Shaping a helical minibinder against ribonuclease H

The surface in question is a stretch of β-strands, with neighbouring loops and part of a helix, on ribonuclease H from Alphaproteobacteria, an enzyme that cleaves the RNA in RNA–DNA hybrids. All the structures and binding effects described here are computed, and none has been measured.

The target sequence: MKTTAFENLNCIIYTDGACLGNPGKGGWAAVIIEPSGEREIVGCEKFTTNNRMELMAVIRALKEIKPNSQISLFSDSKYVIDGITKWIKNWKMNNWQTASKKQIKNLDLWKDLDELTSKFEITWNWVKGHSTDEYNNKVDRLARNEAERII

The starting binder, of 64 residues: QTPEEVRRIIKRIRPLIRLAKFRAKQARESKGSTRRKRIRIILSIIELTIQLIEAIIELIRLLQ

A model of the two together, with the target as the first chain:
């Protein structure tokens, strides 16, 4: 019998990253939906890339969730979804190198994400960007707004 | 009962409905899954149902 399940058996997360220029001013956002309510987290970086912001959104969202939680995560980033569901297994087997033995881009964030995901049961869901999905549209706006607020 | 209290309860209900719809879809798609996974989905649905009922009762109480 699991005694920790009541708050985090039902967790849905939407994430997105945005960059004004690539590289350039960037923002990331997540919307976390739990039985207790929903909440938003955001952040920004003055000089970054779109893919780094997409990864950062996932990393920062997972840090907000209690360990041993069941999570359904939605992202419109094929980079993030393909990386975590397809590429990362081979990267780890090849000592964090591509099949051609080149350095993996954003390796620092991929290692952080890999460590975090071990703490959860995550279902990864790709969602088409700029669709009718209310929460994906919300997190896209939040990420872009954060990037635009950088002076 | 104030408009703020009503608004707060409505904000609780929306995520509960969203989660319930997601779990119902998951249950339909998880036929053939392990017993442990099916039990976890059922427990999740029961938890959401209880919380939704509590929120609805509280809303009704505020509107009397």
């Amino acid at each position: 019998m699991k005694t920790t399940a009541f708050e985090n058996l039902n967790c849905i997360i939407y994430t997105d990253g945005a960059c004004l220029g690539n590289p350039g001013k960037g923002g990331w956002a997540a919307v976390i939906i739990e039985p207790s309510g929903e909440r938003e987290i955001v952040g920004c970086e003055k000089f970054t890339t779109n893919n780094r912001m997409e990864l950062m959104a996932v990393i920062r969202a997972l840090k907000e969730i209690k360990p041993n939680s069941q999570i359904s995560l939605f992202s419109d980033s094929k980079y993030v979804i393909d990386g975590i569901t397809k590429w990362i297994k081979n990267w780890k087997m090849n000592n964090w190198q591509t099949a051609s033995k080149k350095q993996i881009k954003n390796l620092d964030l991929w290692k952080d994400l890999d460590e975090l995901t071990s703490k959860f049961e995550i279902t990864w869901n790709w969602v088409k960007g700029h669709s009718t999905d209310e929460y994906n549209n919300k997190v896209d706006r939040l990420a872009r707004n954060e990037a635009e607020r950088i002076i | 009962q104030t408009p703020e209290e009503v608004r707060r309860i409505i904000k609780r209900i929306r995520p509960l409905i969203r989660l319930a719809k997601f779990r119902a879809k998951q249950a339909r798609e998880s036929k053939g899954s392990t017993r442990r996974k099916r039990i976890r989905i059922i427990l999740s649905i029961i938890e959401l149902t209880i919380q939704l009922i509590e929120a609805i009762i509280e809303l009704i109480r505020l509107l009397q």

This design has no reliably predicted binding position. Each round makes changes to the parent sequence, the best binder so far, and is judged against it.

Round 1 changes Leu19 to Asn in the binder's first helix, and predicted affinity falls. Neither version settles convincingly on the target, so no contact explains the loss of favor when this hydrophobic side chain becomes a polar amide. The parent sequence stays.

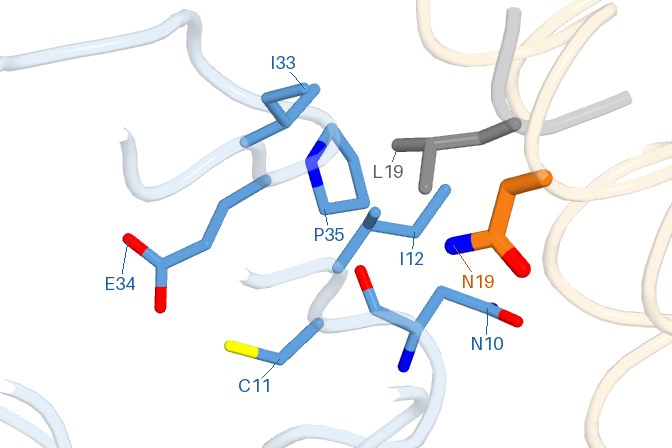
Leu19 to Asn near target Asn10, Ile12, Ile33 and Pro35, with the old side chain in gray, the new one in orange and target residues in blue. Dashes in these pictures mark polar contacts in a single prediction; the discussion ignores those that don't recur across predictions.

Round 2 combines Thr2 to Ile, Gln26 to Glu, Glu47 to Ser and Gln51 to Met. Predicted binding is about the same. In this model, Ser47 and Met51 of the second helix rest on target Phe6, and Met51 also reaches target Pro35. Glu26 only grazes the target, and Ile2 makes no lasting contact. None of the changes is kept.

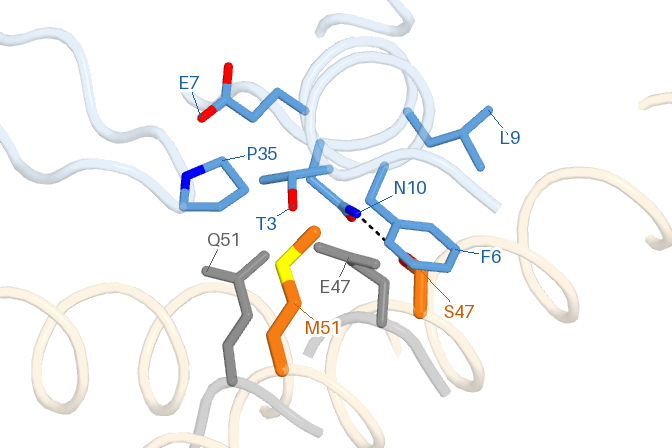
Gln51 to Met and Glu47 to Ser, with target Phe6, Leu9, Asn10 and Pro35.

Round 3 tries Gln26 to Glu alone, and the prediction hardly moves. The new carboxylate on the first helix finds no steady partner on the target, and the parent sequence is retained.

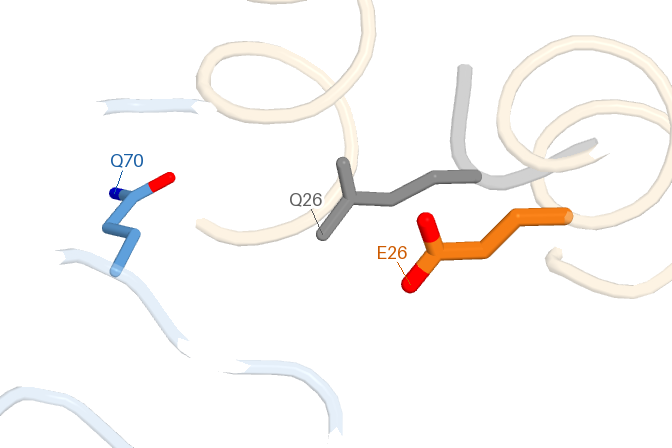
Gln26 to Glu, with target Gln70.

Round 4 brings Arg14 to Lys, Arg18 to His, Leu19 to Ile and Leu48 to Ser. Predicted affinity rises, and this becomes the parent sequence. The first helix now has a defined seat. Ile19 lies against target Asn10, Ile12, Ile33, Glu34 and Pro35, a partly hydrophobic patch that suits a branched aliphatic side chain. His18 packs against target Ile33 and Tyr135, and Lys14 forms a salt bridge with target Glu134, while Ser48 just brushes target Asn10. The contacts point to the first helix, but the credit cannot be divided.

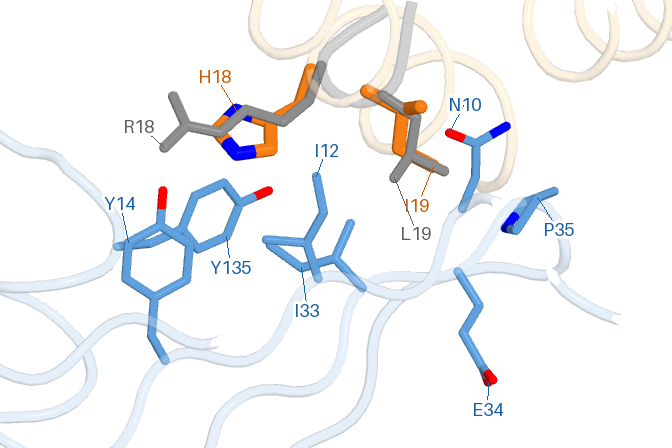
Leu19 to Ile and Arg18 to His, with target Ile12, Tyr14, Ile33, Pro35 and Tyr135.

Round 5 pairs Pro15 to Ala with Phe22 to Val. Predicted binding is much stronger, and both are carried forward. Ala15 sits on target Gly37 as the proline did, but restores a backbone NH, which should make for a more regular helix. Val22 keeps the phenylalanine's contacts with target Ile12 and Phe74 and gives up the one with Ser72. Binder His18 shifts from target Ile33 to Tyr14, and binder Gln26 gains a hydrogen bond to target Thr123. A smaller residue at 22 may let the helix settle closer, though either change could be responsible.

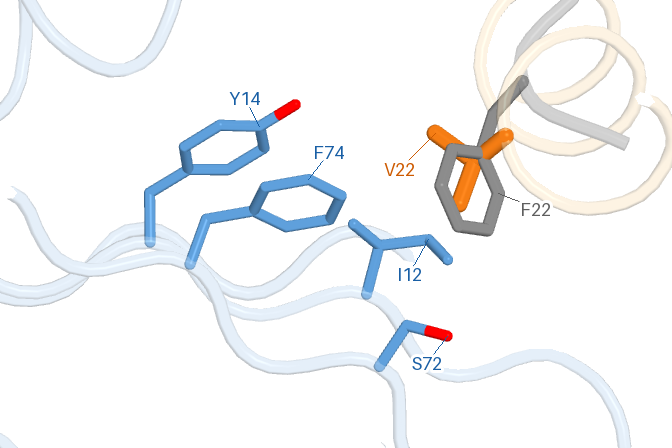
Phe22 to Val, with target Ile12, Tyr14, Ser72 and Phe74.

Round 6 changes Glu47 to Ser and comes out level in the prediction. The glutamate only skims target Phe6, Glu7, Leu9 and Asn10, whereas the serine packs against Phe6. That exchange seems to be worth little, and it is not adopted.

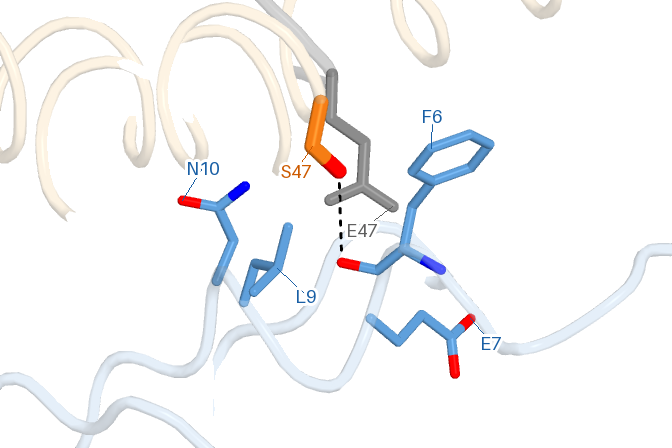
Glu47 to Ser, with target Phe6, Glu7, Leu9 and Asn10.

Round 7 makes His18 to Glu, Val22 to Gln, Ser44 to Asn and Ser48 to Leu. The variant scores below the parent sequence in predicted binding and is dropped. Glu18 stays on target Tyr135 but loses the histidine's hydrogen bond and packing with Tyr14. Gln22 puts a polar amide against hydrophobic target Ile12 and Phe74. Asn44 loses the serine's hold on target Leu9 and Asn10, Leu48 finds no steady contact, and binder Arg23 loses hydrogen bonds to target Ser72 and the Leu9 backbone. Several of these could contribute.

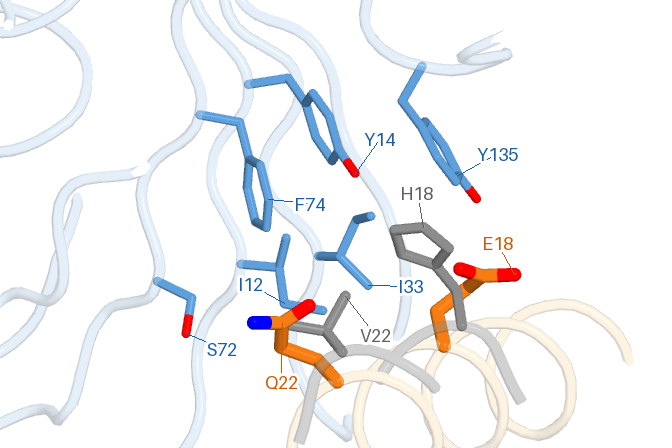
Val22 to Gln and His18 to Glu, with target Ile12, Tyr14, Phe74 and Tyr135.

Round 8 tests Ala15 to Val with Ile41 to Leu, and predicted affinity is essentially unchanged. Val15 occupies the same spot on target Gly37, so a little more bulk appears tolerable there. Position 41, on the second helix, hardly reaches target Gln70 with either side chain. The parent sequence stands.

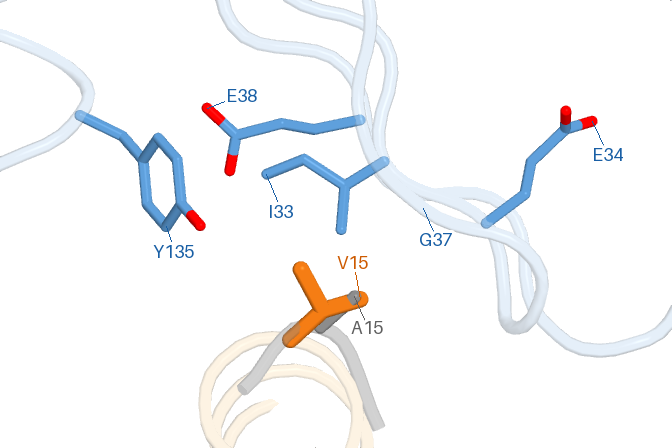
Ala15 to Val, with target Ile33, Gly37 and Glu38.

Round 9 returns to Gln26 to Glu. Predicted affinity increases, and the change is kept. The glutamine's hydrogen bond to target Thr123 gives way to one between the glutamate and target Ser72. A carboxylate is a good acceptor for a serine hydroxyl, which may explain the gain. The same change did nothing in round 3, presumably because the helix was not yet seated to make use of it.

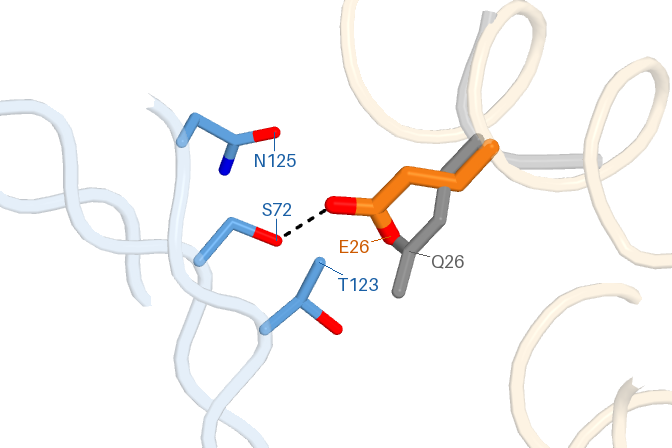
Gln26 to Glu, with target Ser72, Thr123 and Asn125.

Round 10 changes Val22 to Met, and predicted affinity falls sharply, so valine stays. Methionine touches the same target residues, Ile12 and Phe74, and neighbouring binder residues even gain contacts, so the contacts alone do not explain the loss. Since the designs with Phe or Gln here also did worse than their valine counterparts, my inference is that the site prefers a short, compact hydrophobic side chain.

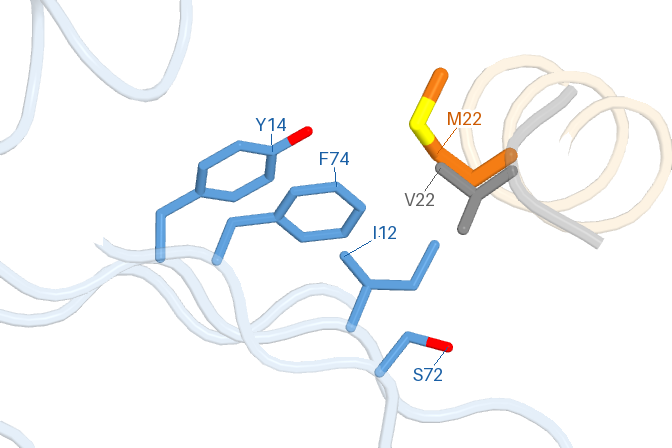
Val22 to Met, with target Ile12, Tyr14, Ser72 and Phe74.

Round 11 combines Ile19 to Ser with Glu26 to Lys. The pair comes out far behind in the prediction and is discarded. The binder no longer has a dependable position on the target. Serine is too small and polar to replace the isoleucine's packing around target Ile33 and Pro35, and lysine cannot accept the hydrogen bond from target Ser72. Either loss could unseat the helix.

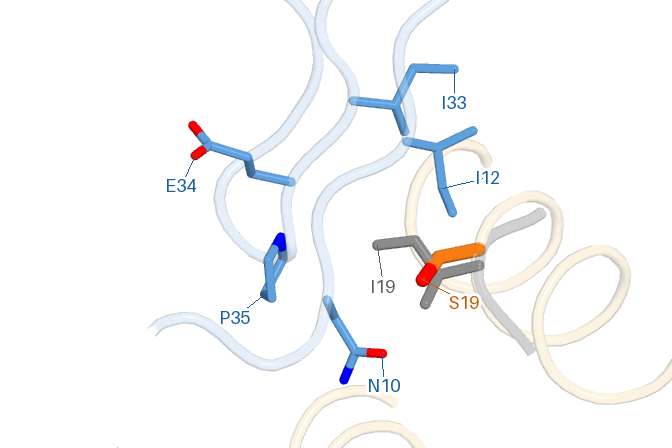
Ile19 to Ser, with the variant laid onto the earlier design's pose beside target Asn10, Ile12, Ile33 and Pro35.

Round 12 introduces Ile19 to His and Glu47 to Leu, and predicted binding is much weaker. His19 hydrogen bonds to the backbone of target Asn10 and packs against Ile12 and Pro35, but leaves Ile33 and Glu34. Binder Arg23 loses its bonds to target Ser72 and the backbones of Leu9 and Gln70, gaining one to the Gln70 side chain. Leu47 rests on target Phe6. A flat, polar ring probably fits poorly where isoleucine sat, though it is not tested alone. Neither change is kept.

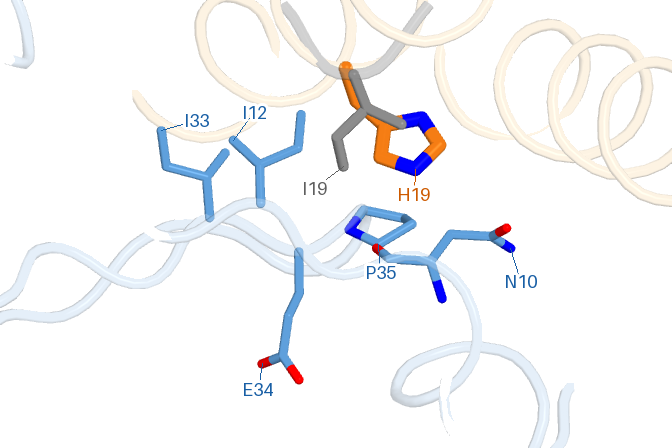
Ile19 to His, with target Asn10, Ile12, Ile33, Glu34 and Pro35.

Round 13 repeats Glu47 to Ser on the current parent sequence, with no real shift in predicted affinity. The serine again trades glancing contact with target Leu9 and Asn10 for packing on Phe6, and again is not taken up.

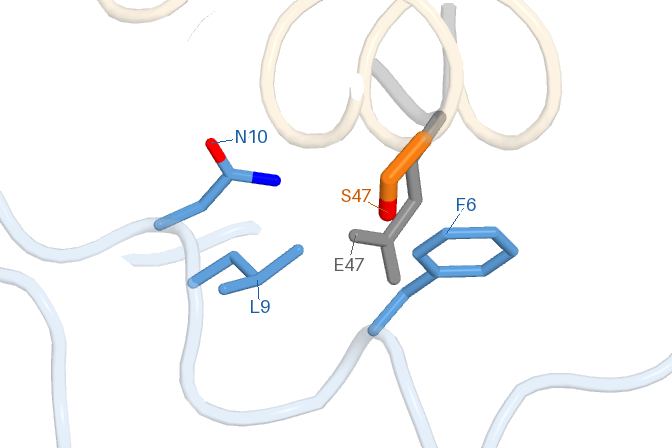
Glu47 to Ser, with target Phe6, Leu9 and Asn10.

Round 14 joins Ala15 to Met with His18 to Glu. Predicted affinity decreases steeply, and the parent sequence remains. Met15 spreads beyond target Gly37 onto Ile33 and Glu38, which may mean crowding at a close approach. Glu18 loses target Tyr14, as in round 7, and brings negative charge to a region that includes target Glu134. Both variants with Glu18 fare badly, but neither isolates it.

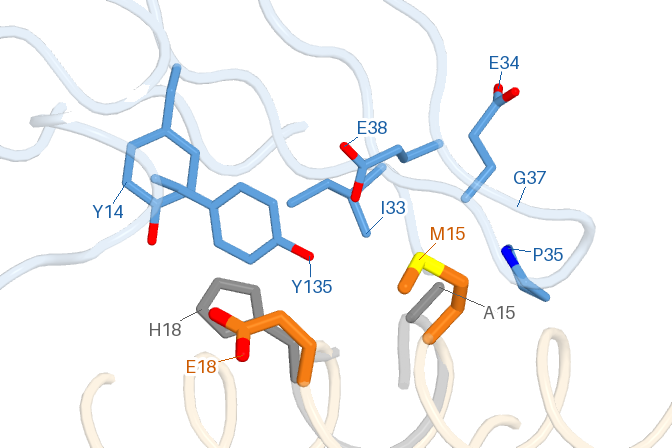
Ala15 to Met and His18 to Glu, with target Tyr14, Ile33, Gly37, Glu38 and Tyr135.

Round 15 makes Ile19 to Val, Arg40 to Glu and Ser44 to Val. The result scores far below the parent sequence in the prediction and is set aside. One carbon shorter, Val19 only grazes the patch that isoleucine filled. On the second helix, reversing the charge at 40 removes a salt bridge with target Glu121. Val44 packs against target Asn10, but the backbone hydrogen bond to that residue and the contact with target Leu9 are gone. Each is a plausible cost.

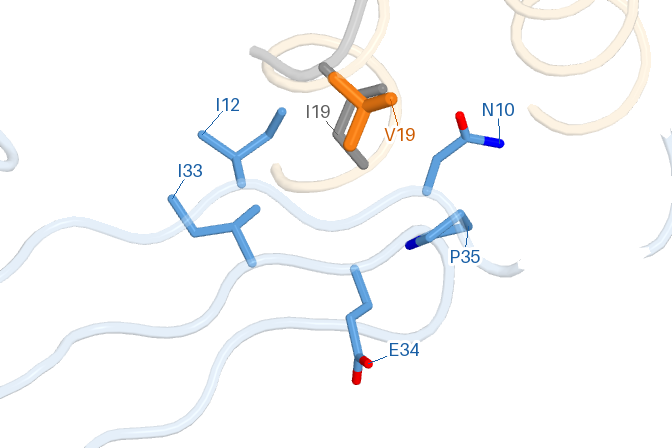
Ile19 to Val, with target Asn10, Ile12, Ile33, Glu34 and Pro35.

Round 16 combines Ala27 to Phe, Glu47 to Ser and Ser48 to Leu. It comes out ahead in the prediction and becomes the parent sequence. Leu48, the starting residue restored, packs against target Asn10, which serine scarcely reached. Neither Phe27 nor Ser47 holds a steady target contact. Elsewhere, binder His18 gains target Ile33, Ile19 gains Ile12 and Glu26 packs against Thr123, while backbone hydrogen bonds involving binder Arg23 and Ser44 are lost. Ser47 was neutral alone, so Leu48 or an indirect effect of Phe27 seems the likelier source.

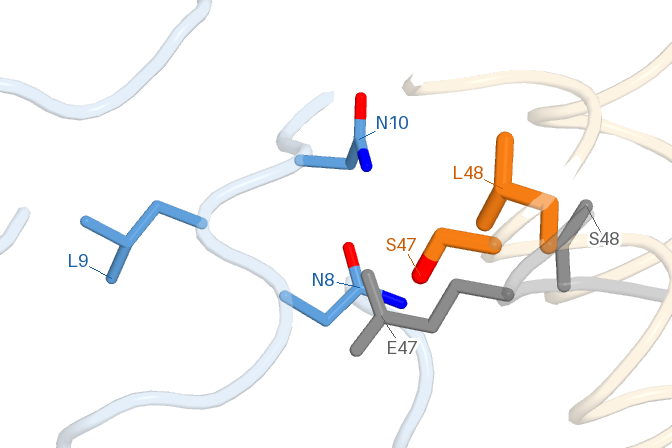
Glu47 to Ser and Ser48 to Leu, with target Asn8, Leu9 and Asn10.

Round 17 pairs Ile19 to Ser with Arg23 to Lys. Predicted binding is far weaker, and both are rejected. Ser19 keeps only a faint touch on target Ile12 and Ile33. Arg23 had hydrogen bonded to target Asn10, Ser72 and the Gln70 backbone, whereas Lys23 merely packs against Asn10. Lysine keeps the charge but lacks the broad guanidinium group that can bridge several acceptors. The two losses cannot be separated.

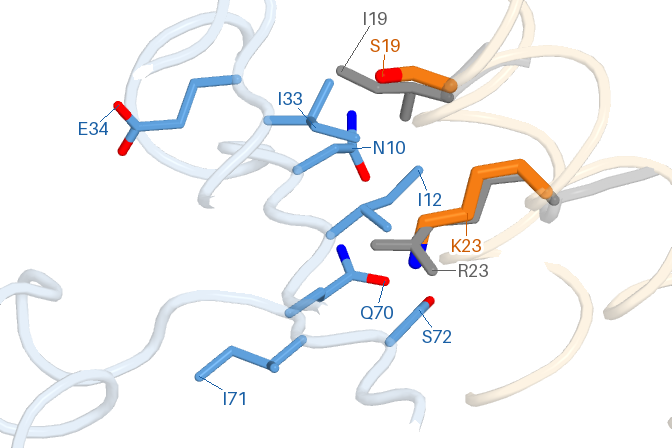
Arg23 to Lys and Ile19 to Ser, with target Asn10, Ile12, Ile33, Gln70 and Ser72.

The best design overall is the one from round 16, with a confidently modelled interface and much stronger predicted binding than the start. It carries Lys14, Ala15, His18, Ile19, Val22, Glu26, Phe27 and Ser47.

Its sequence: QTPEEVRRIIKRIKALIHIAKVRAKEFRESKGSTRRKRIRIILSIISLTIQLIEAIIELIRLLQ

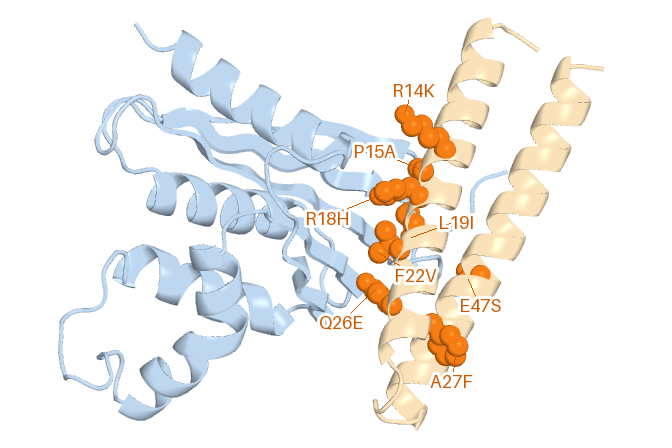
The whole final complex, with the target in pale blue, the binder in pale orange and side chains that differ from the start as orange spheres.

On this target, the predictions favor a binder whose first helix presents a closely fitted hydrophobic centre: Ile19 on the target patch around Ile12, Ile33 and Pro35, and compact Val22 on target Ile12 and Phe74. Beside these, they favor a small residue at 15 over target Gly37, and His18 against target Tyr14 and Tyr135. Binder Arg12 and Leu16 also hold target Pro35, though neither was varied.

Around that centre, the favored design has well-placed polar groups: Arg23 linking target Asn10, Gln70 and Ser72, Glu26 accepting a hydrogen bond from target Ser72, and Arg40 paired with target Glu121. On the second helix, Ser44 bonds to target Gln70 and Leu48 covers target Asn10, while position 47 seems to matter little.

The predictions argue against longer side chains at 22, smaller or polar ones at 19, Met at 15, Glu at 18, and giving up the arginines at 23 and 40. The cases for Val22 and Glu26 are the cleanest, since most of the others rest on changes made together.